Mutations in a minibinder against an SRPBCC family protein

Target, an SRPBCC family protein from Actinomycetes: MAVLNVHERVLEAGEQEVGALIDGLAGGPADALWPHGRWPAMRLDPGLELGAVGGHGPVRYAVAAYVPGRWVRFEFTGPRGFHGFHECSVHPAGAGRTLLRHTLAMRPSGPARLSWPLVFRPLHDALLEDALDRAEAVFPGAAPPAPARWGRYVRLLRRVLAR

Starting binder: MTLEEALSIDPKKFTEDHFDELMRLTVKDMKATDSDKEIMEILNLVLSWAFKNFPGGSMKELFGLN

A model of the two together, with the target as the first chain:
Amino acid sequence: MAVLNVHERVLEAGEQEVGALIDGLAGGPADALWPHGRWPAMRLDPGLELGAVGGHGPVRYAVAAYVPGRWVRFEFTGPRGFHGFHECSVHPAGAGRTLLRHTLAMRPSGPARLSWPLVFRPLHDALLEDALDRAEAVFPGAAPPAPARWGRYVRLLRRVLAR
Amino acid sequence: MTLEEALSIDPKKFTEDHFDELMRLTVKDMKATDSDKEIMEILNLVLSWAFKNFPGGSMKELFGLN
């Protein structure tokens, strides 16, 4: 059983400006993409660079590839059973617009075959949509960011994980 | 079969089809209730069983407890 999960958004900005969001990942307060106010912050040691290790909350990974302003790939190192990667990339979308894409691809094993669909995927989907909402709000002419609209189940899971 | 019956299958004999069925039964039972308490009880039951019987993670990792 293989998982492919994609979240993407066309942003009203050029590739350089959108790519800078990738370069800011794991930058603490300066991270304009990862929604660290509502979700566990992305942290990497020693920072965003090839071979750095870290993650967000219980999800652990290392930087397996990094092309500044264009692409970063994180290979999972935890939880156990997460065999694969997640990544951010930018792509041209014509007319001075840029597609920002987050891709998760893995083959879950053991308990991850249950924990992914029951726990991690719902949280992942909500986190990534929040991240894309933040990215959209960075650029002029965007509609004001809407409040997060988490479903009841996501709100329940967040309450448990806060414990 | 019921969720409880699926959890009674010998873990050593648990196949990929059994995982798919367990997943379906879990979602079915979670959707059959409006109670957050019952939803969490079902989730905890299934995940605790999984981590107890199939090495490859822990409840601490799942909940960020180390």

All structures and binding effects described here were computed, and none was measured.

Step 1. Met40Glu, in binder helix 3, left predicted binding about unchanged and was not kept. Like methionine, the glutamate lay against target Leu156 and Val160, and it added a salt bridge to Arg159. The pose shifted and binder Asp36 lost its own bridge to that arginine, so one charge pair may simply have replaced another.

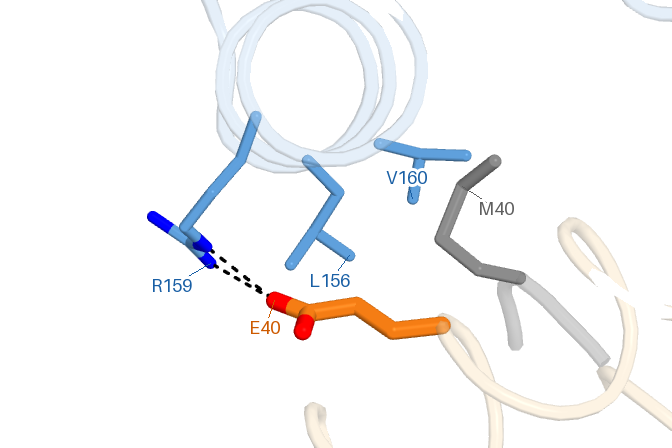
Met40Glu with target Leu156, Arg159 and Val160, showing the old side chain in gray, the new one in orange and target residues in blue. These views use one predicted model apiece and draw its polar contacts as dashes; some don't hold up in repeat predictions, and the text doesn't count them.

Step 2. Leu65Phe, in the binder's C-terminal loop, scored level with the running best and was set aside. Neither side chain made a lasting contact with the target in this design.

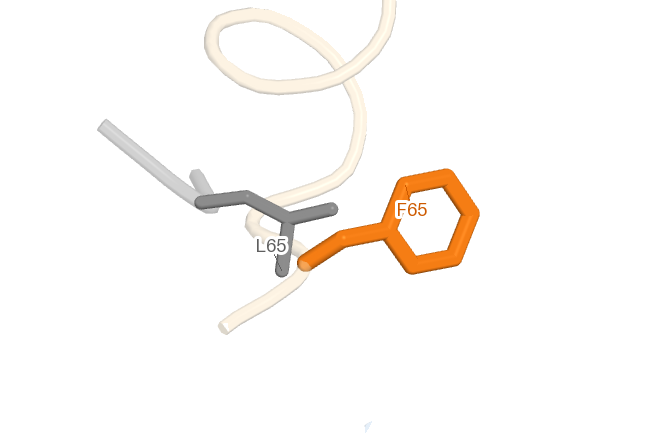
Leu65Phe, with no target residue near enough to be drawn.

Step 3. Leu47Tyr, in helix 3, was predicted to weaken binding greatly. Leucine had rested on target Leu114 and Ser115, whereas tyrosine met Leu118 instead. The binder shifted, and its Leu22, Leu43 and Ala50 lost contacts with target Leu114, Val119 and Pro111, respectively. The rigid ring was probably too bulky for the site.

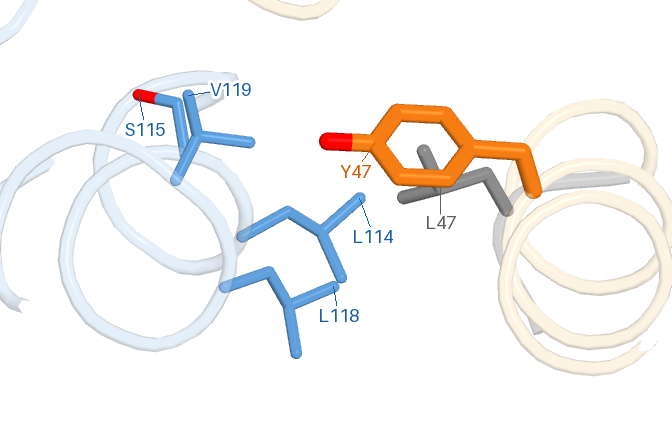
Leu47Tyr with target Leu114, Ser115, Leu118 and Val119.

Step 4. With Leu22Tyr, in helix 2, predicted binding was sharply reduced. Leucine had packed against target Leu114, but the variant could not be placed reliably on the target. A large ring with a polar tip may not fit there, although the uncertain structure leaves this open.

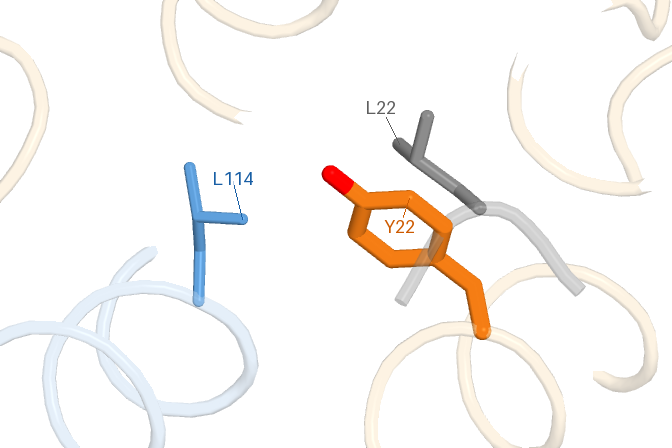
Leu22Tyr with target Leu114.

Step 5. Gly56Ala, in the loop after helix 3, scored below the running best. Glycine had grazed target Arg80, Gly81 and Pro111, and alanine grazed only Arg80. Such faint contacts explain little; the turn may need a backbone shape that glycine adopts more easily.

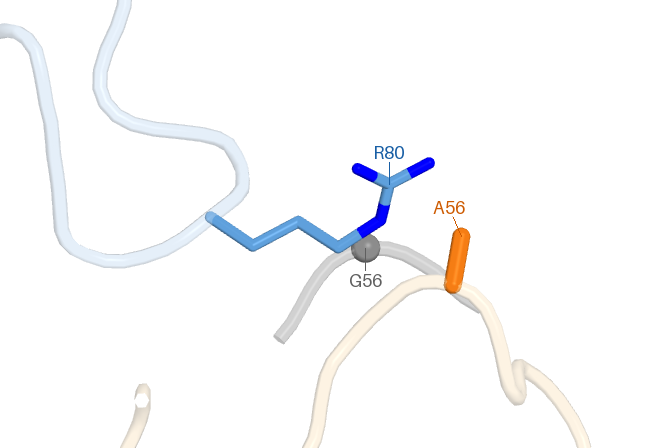
Gly56Ala with target Arg80.

Step 6. Predicted binding was reduced by Glu16Tyr, in helix 2. The glutamate had formed a salt bridge with target Arg113. Tyrosine lay against the same arginine, but a neutral ring was apparently a poor substitute for the opposite charge.

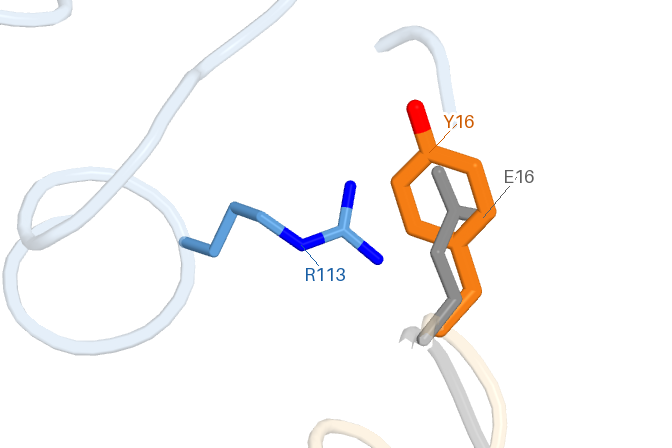
Glu16Tyr with target Arg113.

Step 7. Phe19Val, also in helix 2, was predicted to weaken binding. The phenyl ring had covered target Arg113 and Leu114, while valine reached only Arg113. The shorter side chain probably left hydrophobic surface uncovered, and valine is also less suited to a helix.

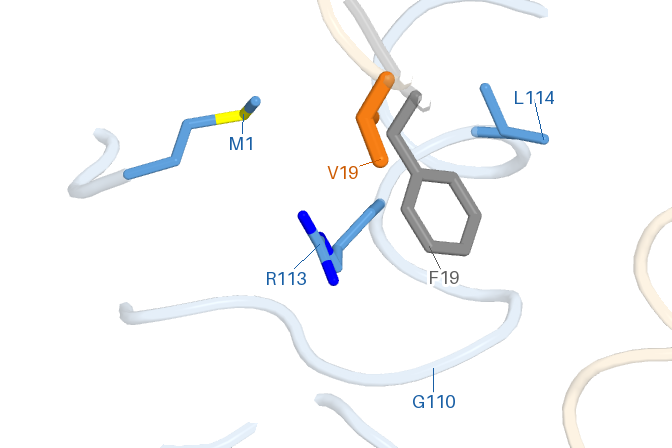
Phe19Val with target Gly110, Arg113 and Leu114.

Step 8. Leu47Met, in helix 3, was predicted to strengthen binding greatly and became the running best. Methionine retained leucine's contacts with target Leu114 and Ser115. Elsewhere, binder Met30 moved from target Tyr153 to Leu118, and binder Leu65 reached target Arg163. These changes do not clearly account for so large a gain, but a flexible, unbranched chain may fit this site better than branched leucine or rigid tyrosine.

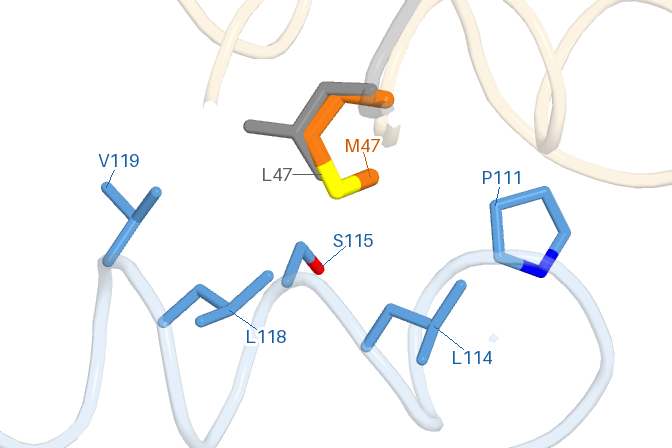
Leu47Met with target Pro111, Leu114, Ser115, Leu118 and Val119.

Step 9. Val46Phe, in helix 3, scored far below the running best. Valine had only brushed target Leu114 and Leu118, and the variant gave no dependable model of the complex. Light contact need not mean spare room, and the ring may have crowded the target or the binder's own helices.

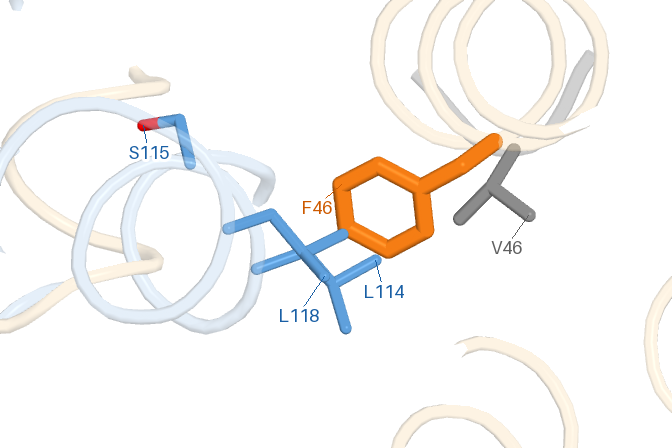
Val46Phe with target Leu114, Ser115 and Leu118.

Step 10. Pro55Tyr, at the end of helix 3, improved predicted binding and was carried forward with Met47. Proline had scarcely reached target Gly110 and Pro111. Tyrosine packed against Pro79, Arg80, Pro111 and Ser115, and hydrogen-bonded to Ser115 and the Arg80 backbone, so both its ring and its polar character probably helped. As the pose shifted, binder Glu16 and Phe19 gained contacts around target Gly110. Binder Asp36 lost its bridge to target Arg159, and binder Ile39 left target Tyr153 and Leu156.

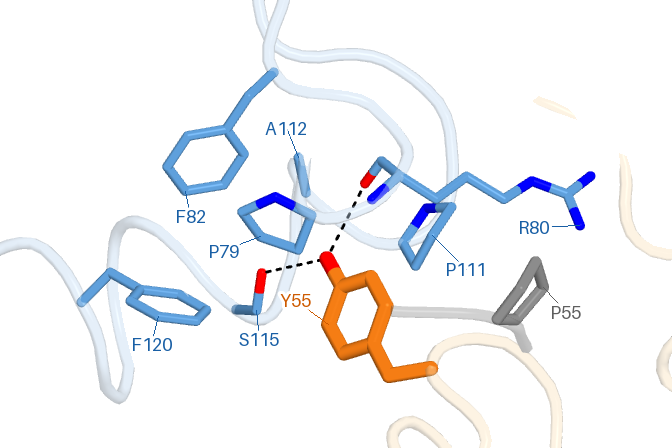
Pro55Tyr with target Pro79, Arg80, Pro111 and Ser115.

Step 11. Leu22Met, in helix 2, reduced predicted binding. Firm packing on target Leu114 dwindled to a light touch, and the pose shifted, undoing the contacts that binder Glu16 and Phe19 had gained around target Gly110. Together with step 4, this suggested that leucine's compact, branched shape suited the position.

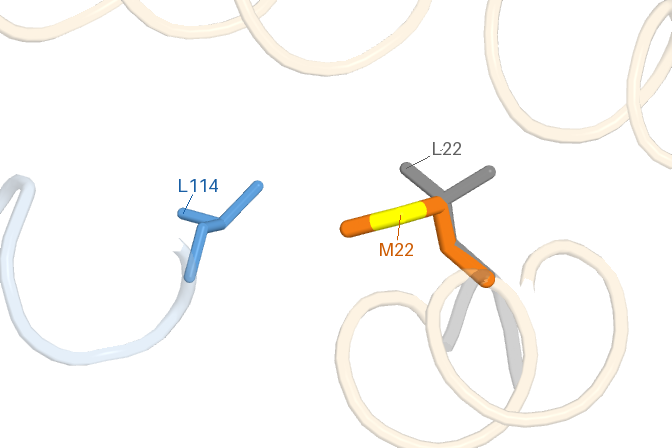
Leu22Met with target Leu114.

Step 12. Leu62Glu, in helix 4, scored below the running best. Both side chains lay against target Pro58, which offers no charge to pair with a carboxylate. Binder Met47 also lost target Leu114, and binder Phe51 lost target Phe120, suggesting that the charge disturbed nearby hydrophobic packing.

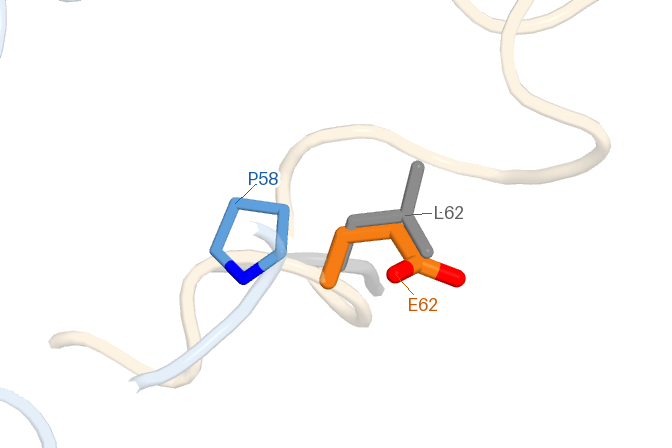
Leu62Glu with target Pro58.

Step 13. Leu65Phe, now made on the design carrying Met47 and Tyr55, left predicted binding essentially unchanged and was not adopted. Here the loop leucine touched target Pro40, Arg158 and Leu161 and formed a backbone hydrogen bond with Arg163. Phenylalanine kept these and added Trp39 and Ala162. The wider contact may have been offset by binder Leu43 leaving target Leu118.

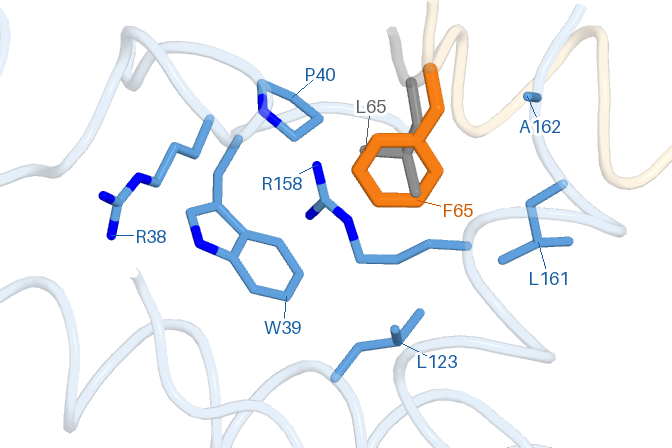
Leu65Phe with target Trp39, Pro40, Arg158, Leu161 and Ala162.

Step 14. Predicted binding fell steeply with Phe19Arg, in helix 2. The ring had spanned target Gly110, Pro111, Arg113 and Leu114. Arginine kept only Gly110, hydrogen-bonding to its backbone, and binder Glu16 lost its contacts with target Ser109 and Gly110. As with valine, hydrophobic cover was lost, and a positive charge near target Arg113 probably added to the cost.

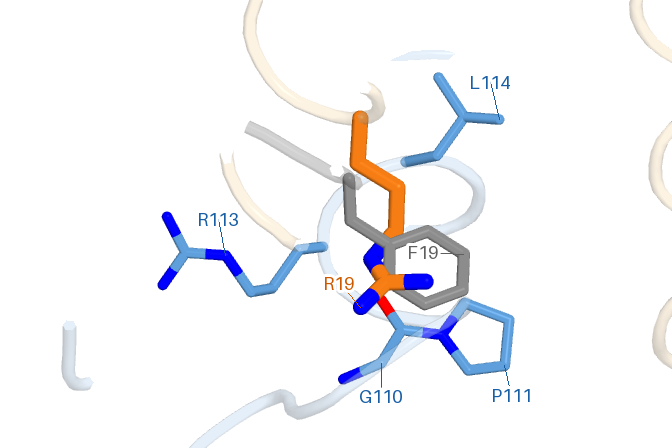
Phe19Arg with target Gly110, Pro111, Arg113 and Leu114.

Step 15. Phe51Leu, in helix 3, scored about the same as the running best, which was retained. Phenylalanine had packed on target Phe120, whereas leucine only skimmed Arg80 and Pro111. The pose shifted, giving up contacts around target Gly110 while regaining those of binder Asp36 and Ile39, perhaps an even exchange.

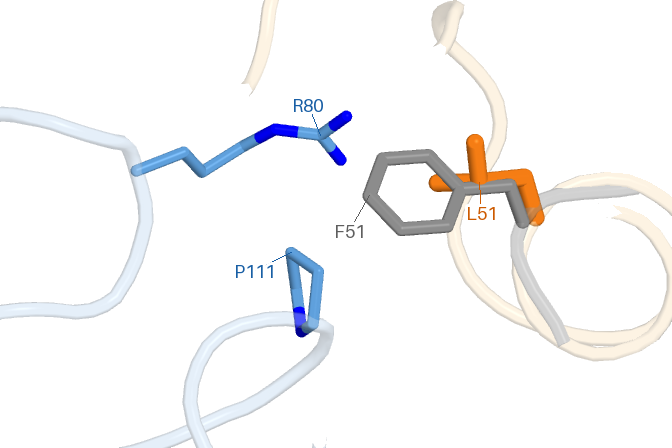
Phe51Leu with target Arg80 and Pro111.

Step 16. Phe51Ser, at the same position, was predicted to weaken binding. Serine made no persistent contact with the target, and binder Met47 lost its packing on target Leu114 and Leu118. Since leucine was tolerated without reaching target Phe120, hydrophobic bulk that supports neighboring side chains seemed to matter more than the aromatic contact itself.

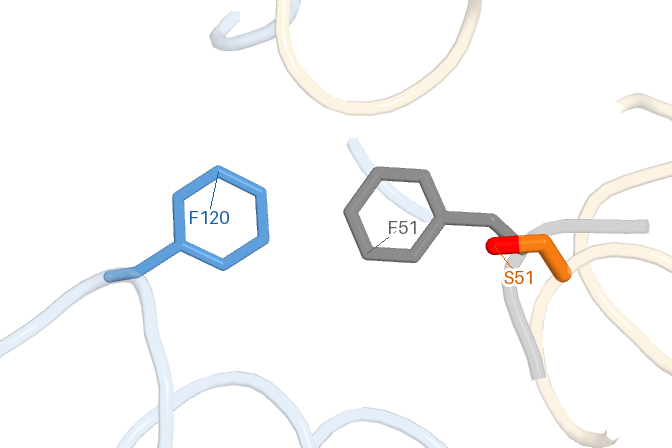
Phe51Ser with target Phe120.

Step 17. Asp20Glu, in helix 2, scored far below the running best. Both acids formed a salt bridge with target Arg113. Farther away, binder Met40 lost target Tyr153 and binder Leu43 lost target Leu118, but the contacts do not explain so large a drop from one added methylene group.

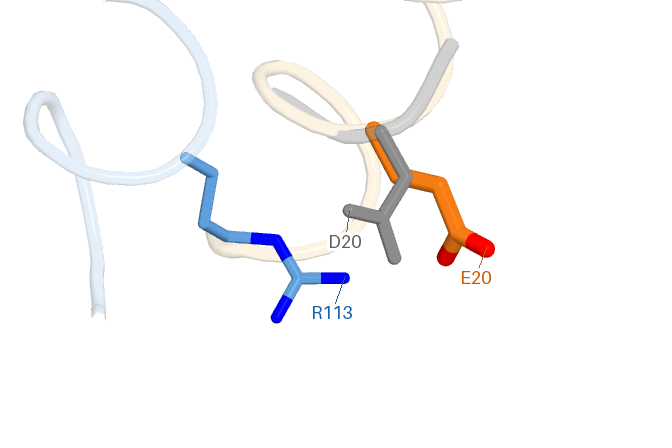
Asp20Glu with target Arg113.

Step 18. Leu43Ala, in helix 3, had little effect on predicted binding and was not kept. Leucine had packed on target Leu118, and alanine touched Tyr153 instead. Binder Ile39, Met40 and Val46 gained contacts with target Tyr153, Leu157 and Leu114, respectively, which may have compensated for the smaller side chain.

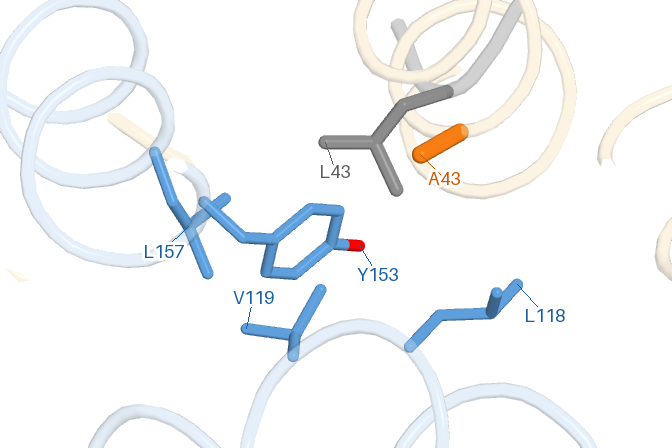
Leu43Ala with target Leu118, Val119, Tyr153 and Leu157.

The best design overall carried Leu47Met and Pro55Tyr. It scored far above the starting binder, and its interface was predicted with confidence.

Final binder: MTLEEALSIDPKKFTEDHFDELMRLTVKDMKATDSDKEIMEILNLVMSWAFKNFYGGSMKELFGLN

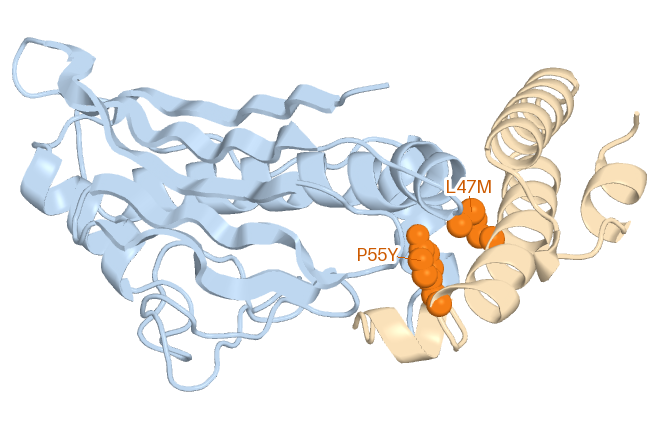
The final complex, with the target in pale blue, the binder in pale orange and the side chains of Met47 and Tyr55 as orange spheres.

For this target, the predictions favored closely fitted hydrophobic side chains along the helical surface from Pro111 to Phe120. On the binder, this meant an aromatic ring at position 19, leucine at 22, flexible methionine at 47, and phenylalanine or leucine at 51. Tyrosine was favored at binder position 55, where it could both pack and form hydrogen bonds between target Arg80 and Ser115. Beside target Arg113, the preferred binder residues were the acids Glu16 and Asp20, the latter specifically aspartate. The binder's Gly56 and nonpolar Leu62 were also worth keeping. Its Met23, Asp36 and Phe63 contributed further contacts but were never varied, while positions 40, 43 and 65 tolerated the substitutions tried without gain.

The predictions disfavored large rings at binder positions 22, 46 and 47, methionine at 22, small side chains at 19 and 51, a positive charge at 19 and a negative charge at 62. They rewarded fit to each site more consistently than added bulk or extra contacts.